# Nanobody design against a Rheinheimera STAS/SEC14 domain-containing protein

Target, the STAS/SEC14 domain-containing protein: MKDAKPAYELCLEQQTLWVRAIGVWTSRDIREYIGDFRDIVQPIIDRPWALVLDVRDWQTSPKEIFAGVTDNSNWCVQHGLAHVIALLPADHVIGWQFLKATAIEMPDALVRQRADTADEARRNLFAAGFLEVNVLPEDQKTG

Starting nanobody, numbered sequentially like the target: DVQLVESGGGLVQPGGSLRLSCAASESISGIDFMAWYRQGPGEQRELVAVISIDGGTHYADSVKGRFTISRDNAKNMVYLLMSNLRPEDTAVYYCNRIWDTPWGQGTQVTVSS

The two are predicted to dock like this:
């Protein structure tokens, strides 16, 4: 029996939320994503927090999906987001869709970076104080 | 790590053309996306054009059909050819990797009759 692949995976690690977006999204996917996103991040939004957006496996989706992405990006900025790192896809169509959807008003304090790998993103977050050295082994998550 | 220097701006009349250049200090052949942004007086910086590693291009609606982004990996250059310029295109133009900081000094484009 084969398991269906998830549309997204969310993992909260200290003051960082890790997001992985996968495949083609439906209107249900973006609604559930926003709900799950805002629920999981609640414990850390009372202080500056960081976000990793791994969109390397995301595929082009209907235009309506990206209105939700923009809305959630604005929500994050309004709720203490201080640092965001994106891992970008090779496909230029979804790459453009993502970049346009996240081209919102940026507060001066928000740091935006790109990274090629999760290890690079982790090093940047450690240097910025959103991850700490004495972290116990991370739970492995599959969706 | 990669330094980017913009050039080619200037004063031009409406309907005119300019070619902006972006010189990179290191190879850009492995860089996933290169972009041009602009910031008009008192405005937010906006994404104008993007070119992917595979040469795919995308443009903001306000410039589509008038601007062309290109990259020359052998020369480590990114270009923005701007045609049929309008007063609203007046801005400082910046070249950058997508979501990379810090910004360069940019190159001023002024479209005035």
């Amino acid at each position: 029996m084969k398991d269906a692949k998830p549309a997204y995976e969310l993992c909260l690690e200290q003051q960082t939320l890790w997001v992985r977006a996968i495949g083609v999204w439906t209107s249900r996917d973006i609604r559930e994503y926003i709900g799950d996103f805002r629920d999981i991040v609640q414990p850390i939004i009372d202080r500056p927090w960081a976000l990793v957006l791994d969109v390397r496996d995301w595929q082009t989706s209907p235009k309506e999906i990206f209105a939700g992405v923009t809305d959630n990006s604005n929500w994050c900025v309004q709720h203490g987001l201080a640092h965001v790192i994106a891992l970008l896809p090779a496909d230029h169509v979804i790459g453009w869709q993502f970049l346009k959807a996240t081209a919102i008003e940026m507060p001066d304090a928000l740091v935006r970076q790109r990274a090629d790998t999760a290890d690079e993103a982790r090093r940047n977050l450690f240097a910025a104080g959103f991850l700490e050295v004495n972290v116990l082994p991370e739970d492995q998550k599959t969706g | 790590d990669v330094q980017l220097v913009e050039s080619g701006g200037g004063l031009v009349q409406p309907g005119g053309s300019l070619r902006l250049s972006c010189a990179a200090s290191e190879s850009i052949s492995g860089i996933d996306f290169m972009a041009w942004y602009r910031q008009g007086p008192g405005e937010q910086r906006e994404l104008v054009a993007v070119i992917s590693i595979d040469g795919g291009t995308h443009y903001a609606d306000s410039v589509k059909g008038r601007f062309t982004i290109s990259r020359d990996n052998a020369k480590n250059m990114v270009y923005l050819l701007m045609s049929n310029l309008r007063p609203e295109d007046t801005a400082v133009y910046y070249c950058n990797r997508i979501w990379d900081t810090p910004w360069g000094q940019g190159t001023q484009v002024t479209v005035s009759s």

All structures and effects described here are computed, and none has been confirmed by experiment.

## Step 1: G56H + D100E

The starting nanobody is the first template. Its G56, in CDR2, only grazes target H92, and D100, in CDR3, has no steady partner.

Predicted binding is improved, and the variant becomes the template. H56 rests against target H92, partly replacing binder H58 there, while E100 reaches target Q113 and R114. Added reach probably helps, though either mutation could be responsible.

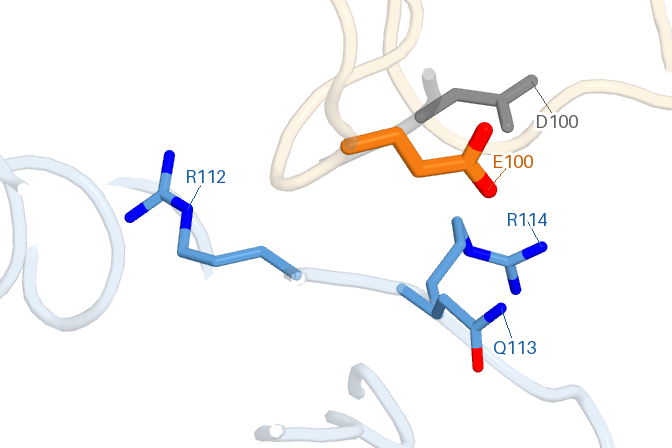
D100E near target R112, Q113 and R114, with the old side chain gray, the new one orange and target residues blue. The close-ups each come from a single predicted structure, whose polar contacts are dashed; the text follows the consensus of the predictions, so the two can differ.

## Step 2: F33N + V50I

In CDR1, F33 lies against target L88 and H92. V50, in CDR2, meets target W96.

The pair is expected to hurt and is dropped. The model cannot place this variant reliably. Asparagine may be a poor substitute for a ring on this partly hydrophobic surface, or isoleucine may crowd W96.

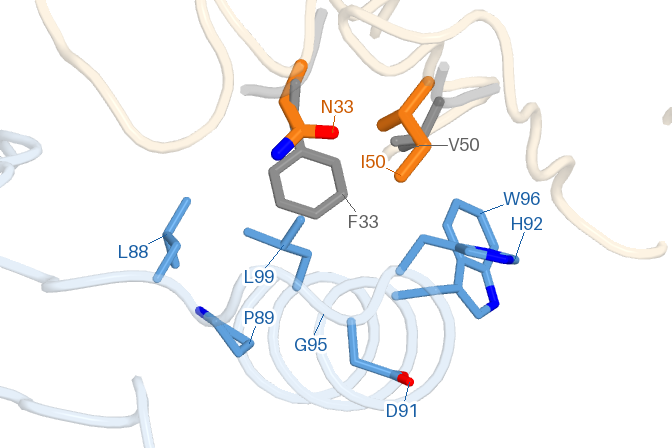
F33N and V50I with target L88, H92, G95, W96 and L99.

## Step 3: H56K + H58N

Both CDR2 histidines engage target H92. H56 leans on it, while H58 hydrogen-bonds to its side chain and backbone and also touches target W96.

These mutations are predicted to impair binding severely, so the template stays. The binding geometry becomes uncertain. Histidine combines a flat ring with hydrogen bonding, which lysine and asparagine may fail to reproduce.

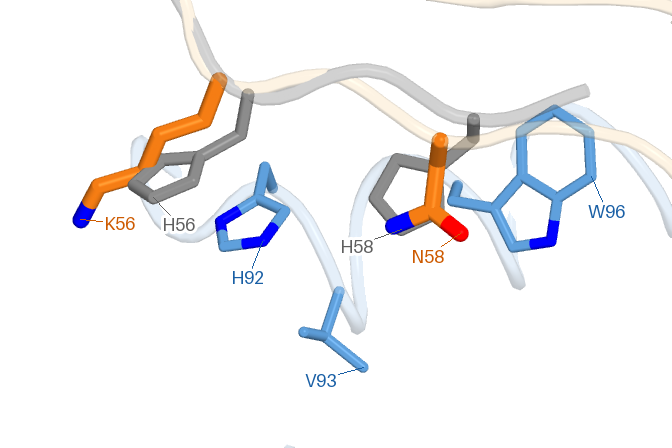
H56K and H58N beside target H92, V93 and W96.

## Step 4: H58D + R97D

H58 bridges target H92 and W96. R97, in CDR3, touches target R114 despite their shared positive charge.

Predicted binding is sharply reduced, and neither mutation is kept. No dependable complex emerges. Aspartate at 97 should remove the repulsion, but any benefit may be outweighed by losing the H58 ring or the arginine's own contact.

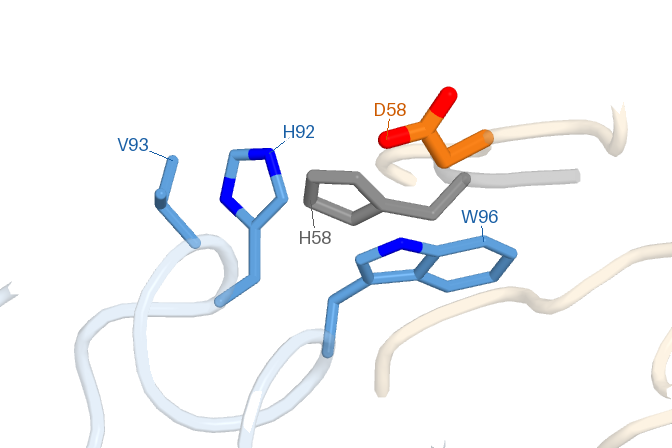
H58D beside target H92, V93 and W96.

## Step 5: D32Y

D32, in CDR1, sits against target R114 and forms a salt bridge with it.

Tyrosine is predicted to weaken binding and is not carried forward. Its placement is unresolved. A small acidic residue plausibly suits the arginine's surroundings better than a bulky, neutral ring.

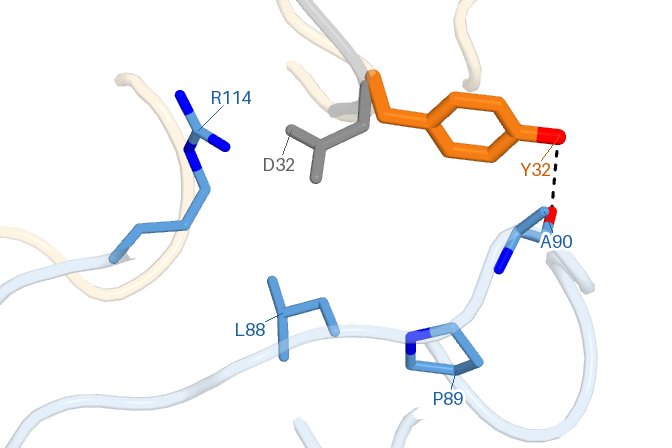
D32Y near target L88, P89, A90 and R114.

## Step 6: I98A

I98, in CDR3, contacts L99 on the target's helix.

This single mutation is predicted to boost binding greatly, giving a new template. A98 still touches target L99, and neighboring binder W99 gains contact with target I85 and a hydrogen bond to target T102. Removing bulk seems to let CDR3 settle more closely.

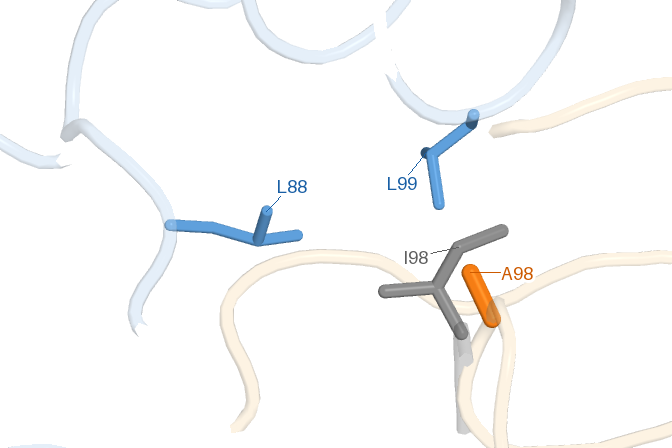
I98A with target L88 and L99.

## Step 7: S52I + T101N

S52, in CDR2, just brushes target H92. T101, in CDR3, lies along target R112 and hydrogen-bonds to its backbone.

The template is retained, as the pair is expected to hurt considerably. I52 meets target H92, and N101 keeps the R112 bonds while adding target L110 and V111. However, binder F33 loses H92, framework Q44 loses its hydrogen bond to target E105, and W99 trades target I85 for L53. Local gains may come at the cost of a shifted interface.

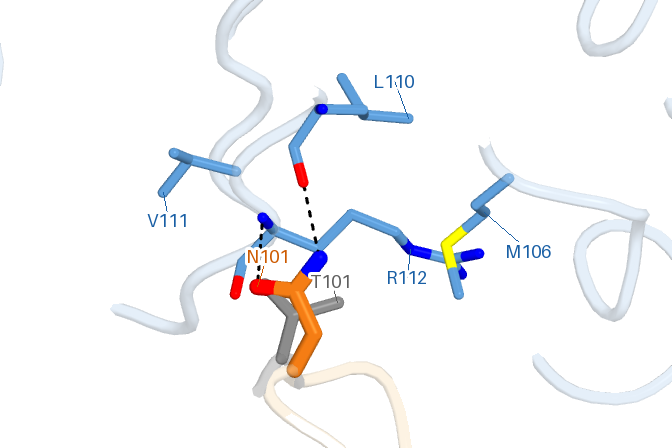
T101N with target M106, L110, V111 and R112.

## Step 8: W99Q

Binder W99 sits between the target's strands (V84, I85, A86, R112, Q113) and helix (F98, L99), hydrogen-bonding to target T102.

Glutamine is predicted to diminish binding drastically and is discarded. The model finds no convincing arrangement. A flexible polar side chain probably cannot fill this largely hydrophobic pocket as a ring does.

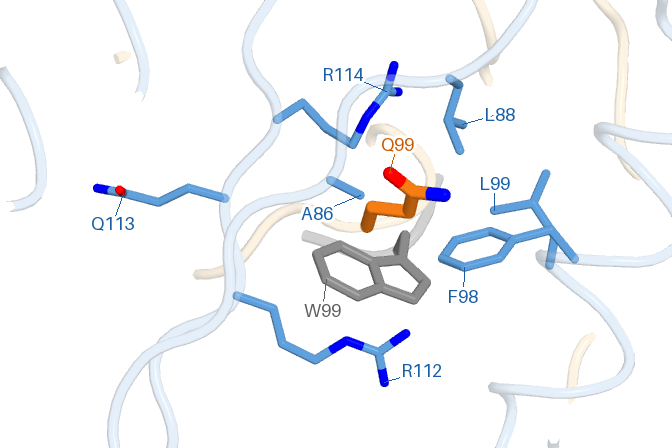
W99Q laid onto the earlier design's pose, with target A86, F98, L99, R112 and R114.

## Step 9: I53S + W99F

Binder I53, in CDR2, has no lasting target contact. W99 occupies the pocket between strands and helix.

Together they are predicted to strengthen binding, and both enter the template. S53 also lacks a steady partner. F99 retains target V84, A86 and F98, gives up the T102 bond, and forms a backbone hydrogen bond to target R112. Binder D32 swaps its R114 salt bridge for a backbone hydrogen bond, F33 leaves target L88, H56 bonds to target H92, and H58 reaches target V93. The smaller ring may seat CDR3 better, although I53S could contribute indirectly.

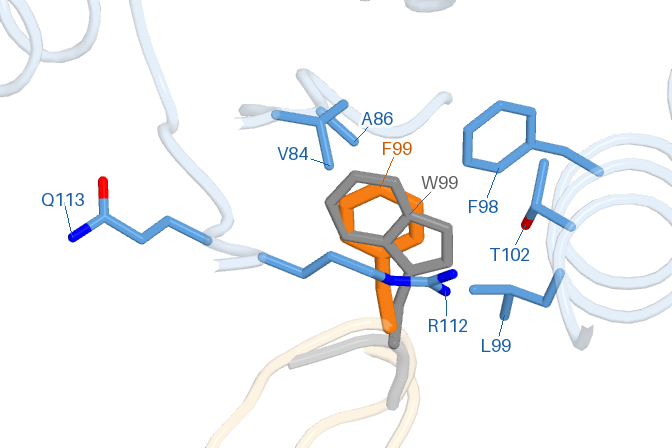
W99F among target V84, A86, F98, T102 and R112.

## Step 10: H56G + H58D

Both histidines now hydrogen-bond to target H92, and H58 also covers target V93 and W96.

Predicted binding is reduced, leaving the template in place. G56 hardly reaches H92. D58 keeps the H92 side-chain bond and W96 contact but loses V93 and the H92 backbone. Binder D32 regains its salt bridge but approaches the like-charged target D116, and binder D32, F33 and A98 lose their backbone bonds to target R114. The histidines may therefore help position the other loops.

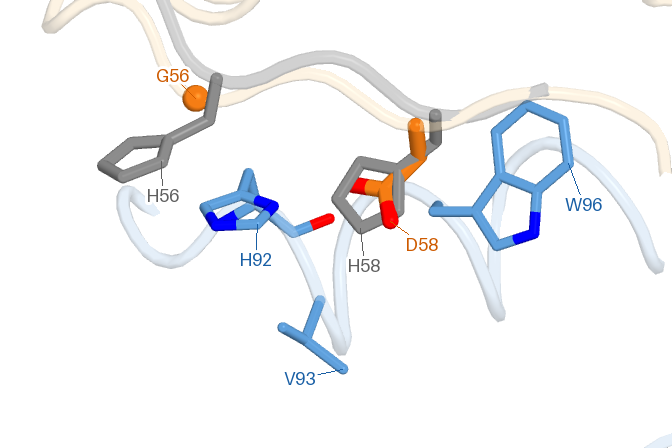
H56G and H58D beside target H92, V93 and W96.

## Step 11: Y59E + F99Y

Y59, in CDR2, skims target W96. F99 fills the pocket lined by target V84, A86 and F98.

This combination is predicted to impair binding and is set aside. E59 remains peripheral. Y99 keeps most pocket contacts, adding target L99 and T102 but losing Q113, while binder D32 reverts from backbone bond to salt bridge. The contacts offer no clear explanation, though burying a hydroxyl may be costly.

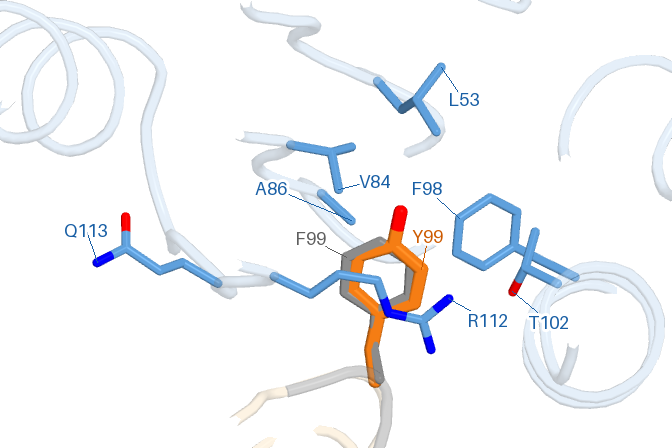
F99Y among target V84, A86, F98, T102 and R112.

## Step 12: V50I + S52Y

In CDR2, V50 rests on target W96, and S52 is at the fringe of target H92.

A large reduction in predicted binding keeps the template unchanged. I50 still meets W96, and Y52 contacts H92 and bonds to its backbone. Binder F33, however, moves from target H92 and G95 toward L88 and R114. As in step 7, a larger residue at 52 may displace F33, though neither step isolates it.

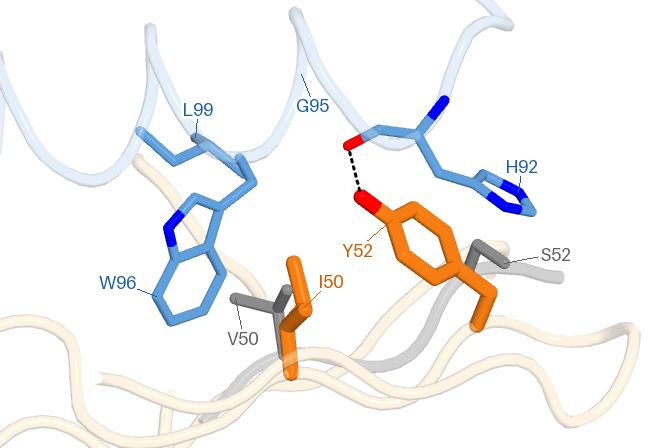
V50I and S52Y with target H92, G95, W96 and L99.

## Step 13: F33A + T101M

F33 spans target H92, G95 and L99, and its backbone bonds to target R114. T101 hydrogen-bonds to the backbone of target L110 and R112.

The mutations are expected to hurt badly and are not adopted. The resulting complex is too uncertain to interpret. Alanine would leave the helix uncovered and methionine lacks threonine's hydroxyl, so either could matter.

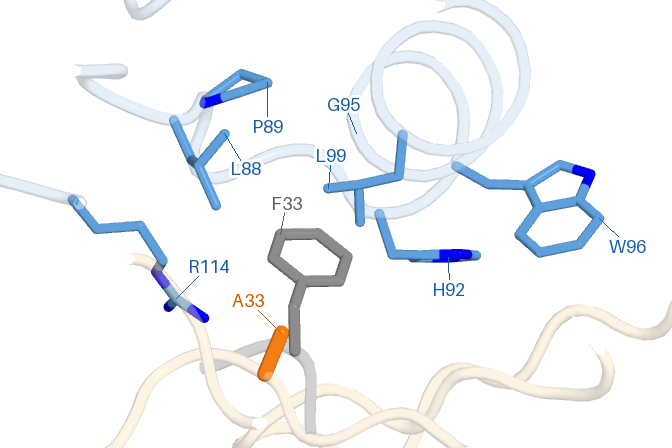
F33A laid onto the earlier design's pose, with target L88, H92, G95, L99 and R114.

## Step 14: A98L

A98 touches target L99 and makes a backbone hydrogen bond to target R114.

Leucine is predicted to weaken binding markedly, so alanine stays. No trustworthy placement is found. Since alanine also outperforms isoleucine, this position probably has little room.

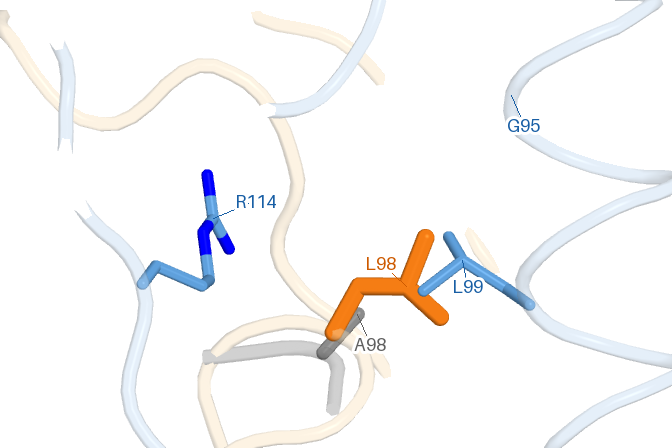
A98L laid onto the earlier design's pose, with target G95, L99 and R114.

## Step 15: H56K + F99L

H56 touches and hydrogen-bonds to target H92. F99 reaches across the pocket to target V84 and A86.

Predicted binding is greatly reduced, and the pair is rejected. K56 touches H92 without the hydrogen bond. The new leucine retains target F98 and R112 but misses V84 and A86, and binder D32 and A98 lose their backbone bonds to target R114. Leucine may underfill the pocket, although H56K could share the blame.

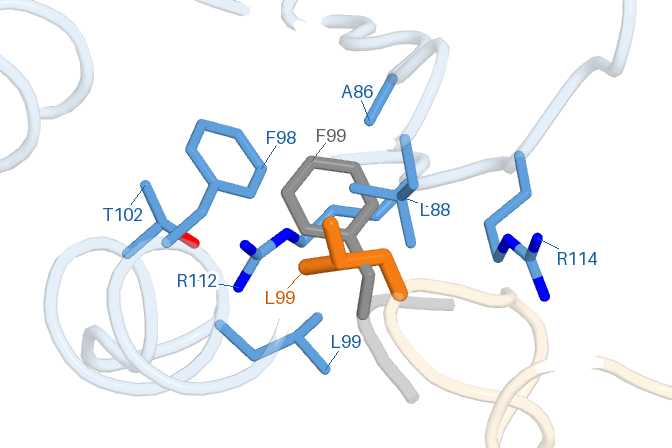
F99L with target A86, F98, L99, R112 and R114.

## What this target wants from a binder

The best design comes from step 9 and carries I53S + G56H + I98A + W99F + D100E. Its modelled interface is confident, and its predicted binding is much improved over the start.

Final sequence: DVQLVESGGGLVQPGGSLRLSCAASESISGIDFMAWYRQGPGEQRELVAVISSDGHTHYADSVKGRFTISRDNAKNMVYLLMSNLRPEDTAVYYCNRAFETPWGQGTQVTVSS

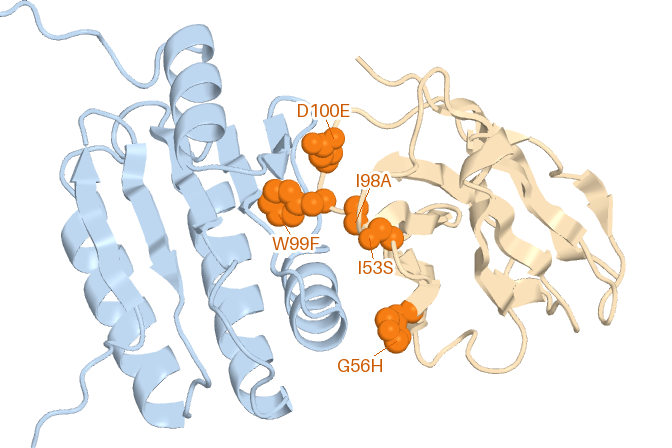
The final complex, with the target pale blue, the binder pale orange and side chains that differ from the start as orange spheres.

In CDR3, the predictions favor a small residue at 98 beside an aromatic anchor at 99, preferably phenylalanine, in the pocket of target V84, A86 and F98. Binder E100 and T101 follow the target's R112–R114 strand, which is held largely through backbone hydrogen bonds. D32 is preferred to tyrosine beside target R114.

Along the target's helix, they favor F33 over H92, G95 and L99, hydrogen-bonding histidines at 56 and 58 against H92, and compact V50 and S52. Framework L47 covers target W96 and L99 and Q44 meets target E105, though neither is varied.

The clearest things to avoid are bulk at 98 and glutamine at 99. Paired mutations also argue, less directly, against enlarging 50 or 52 and removing the rings at 33, 56, 58 or 99.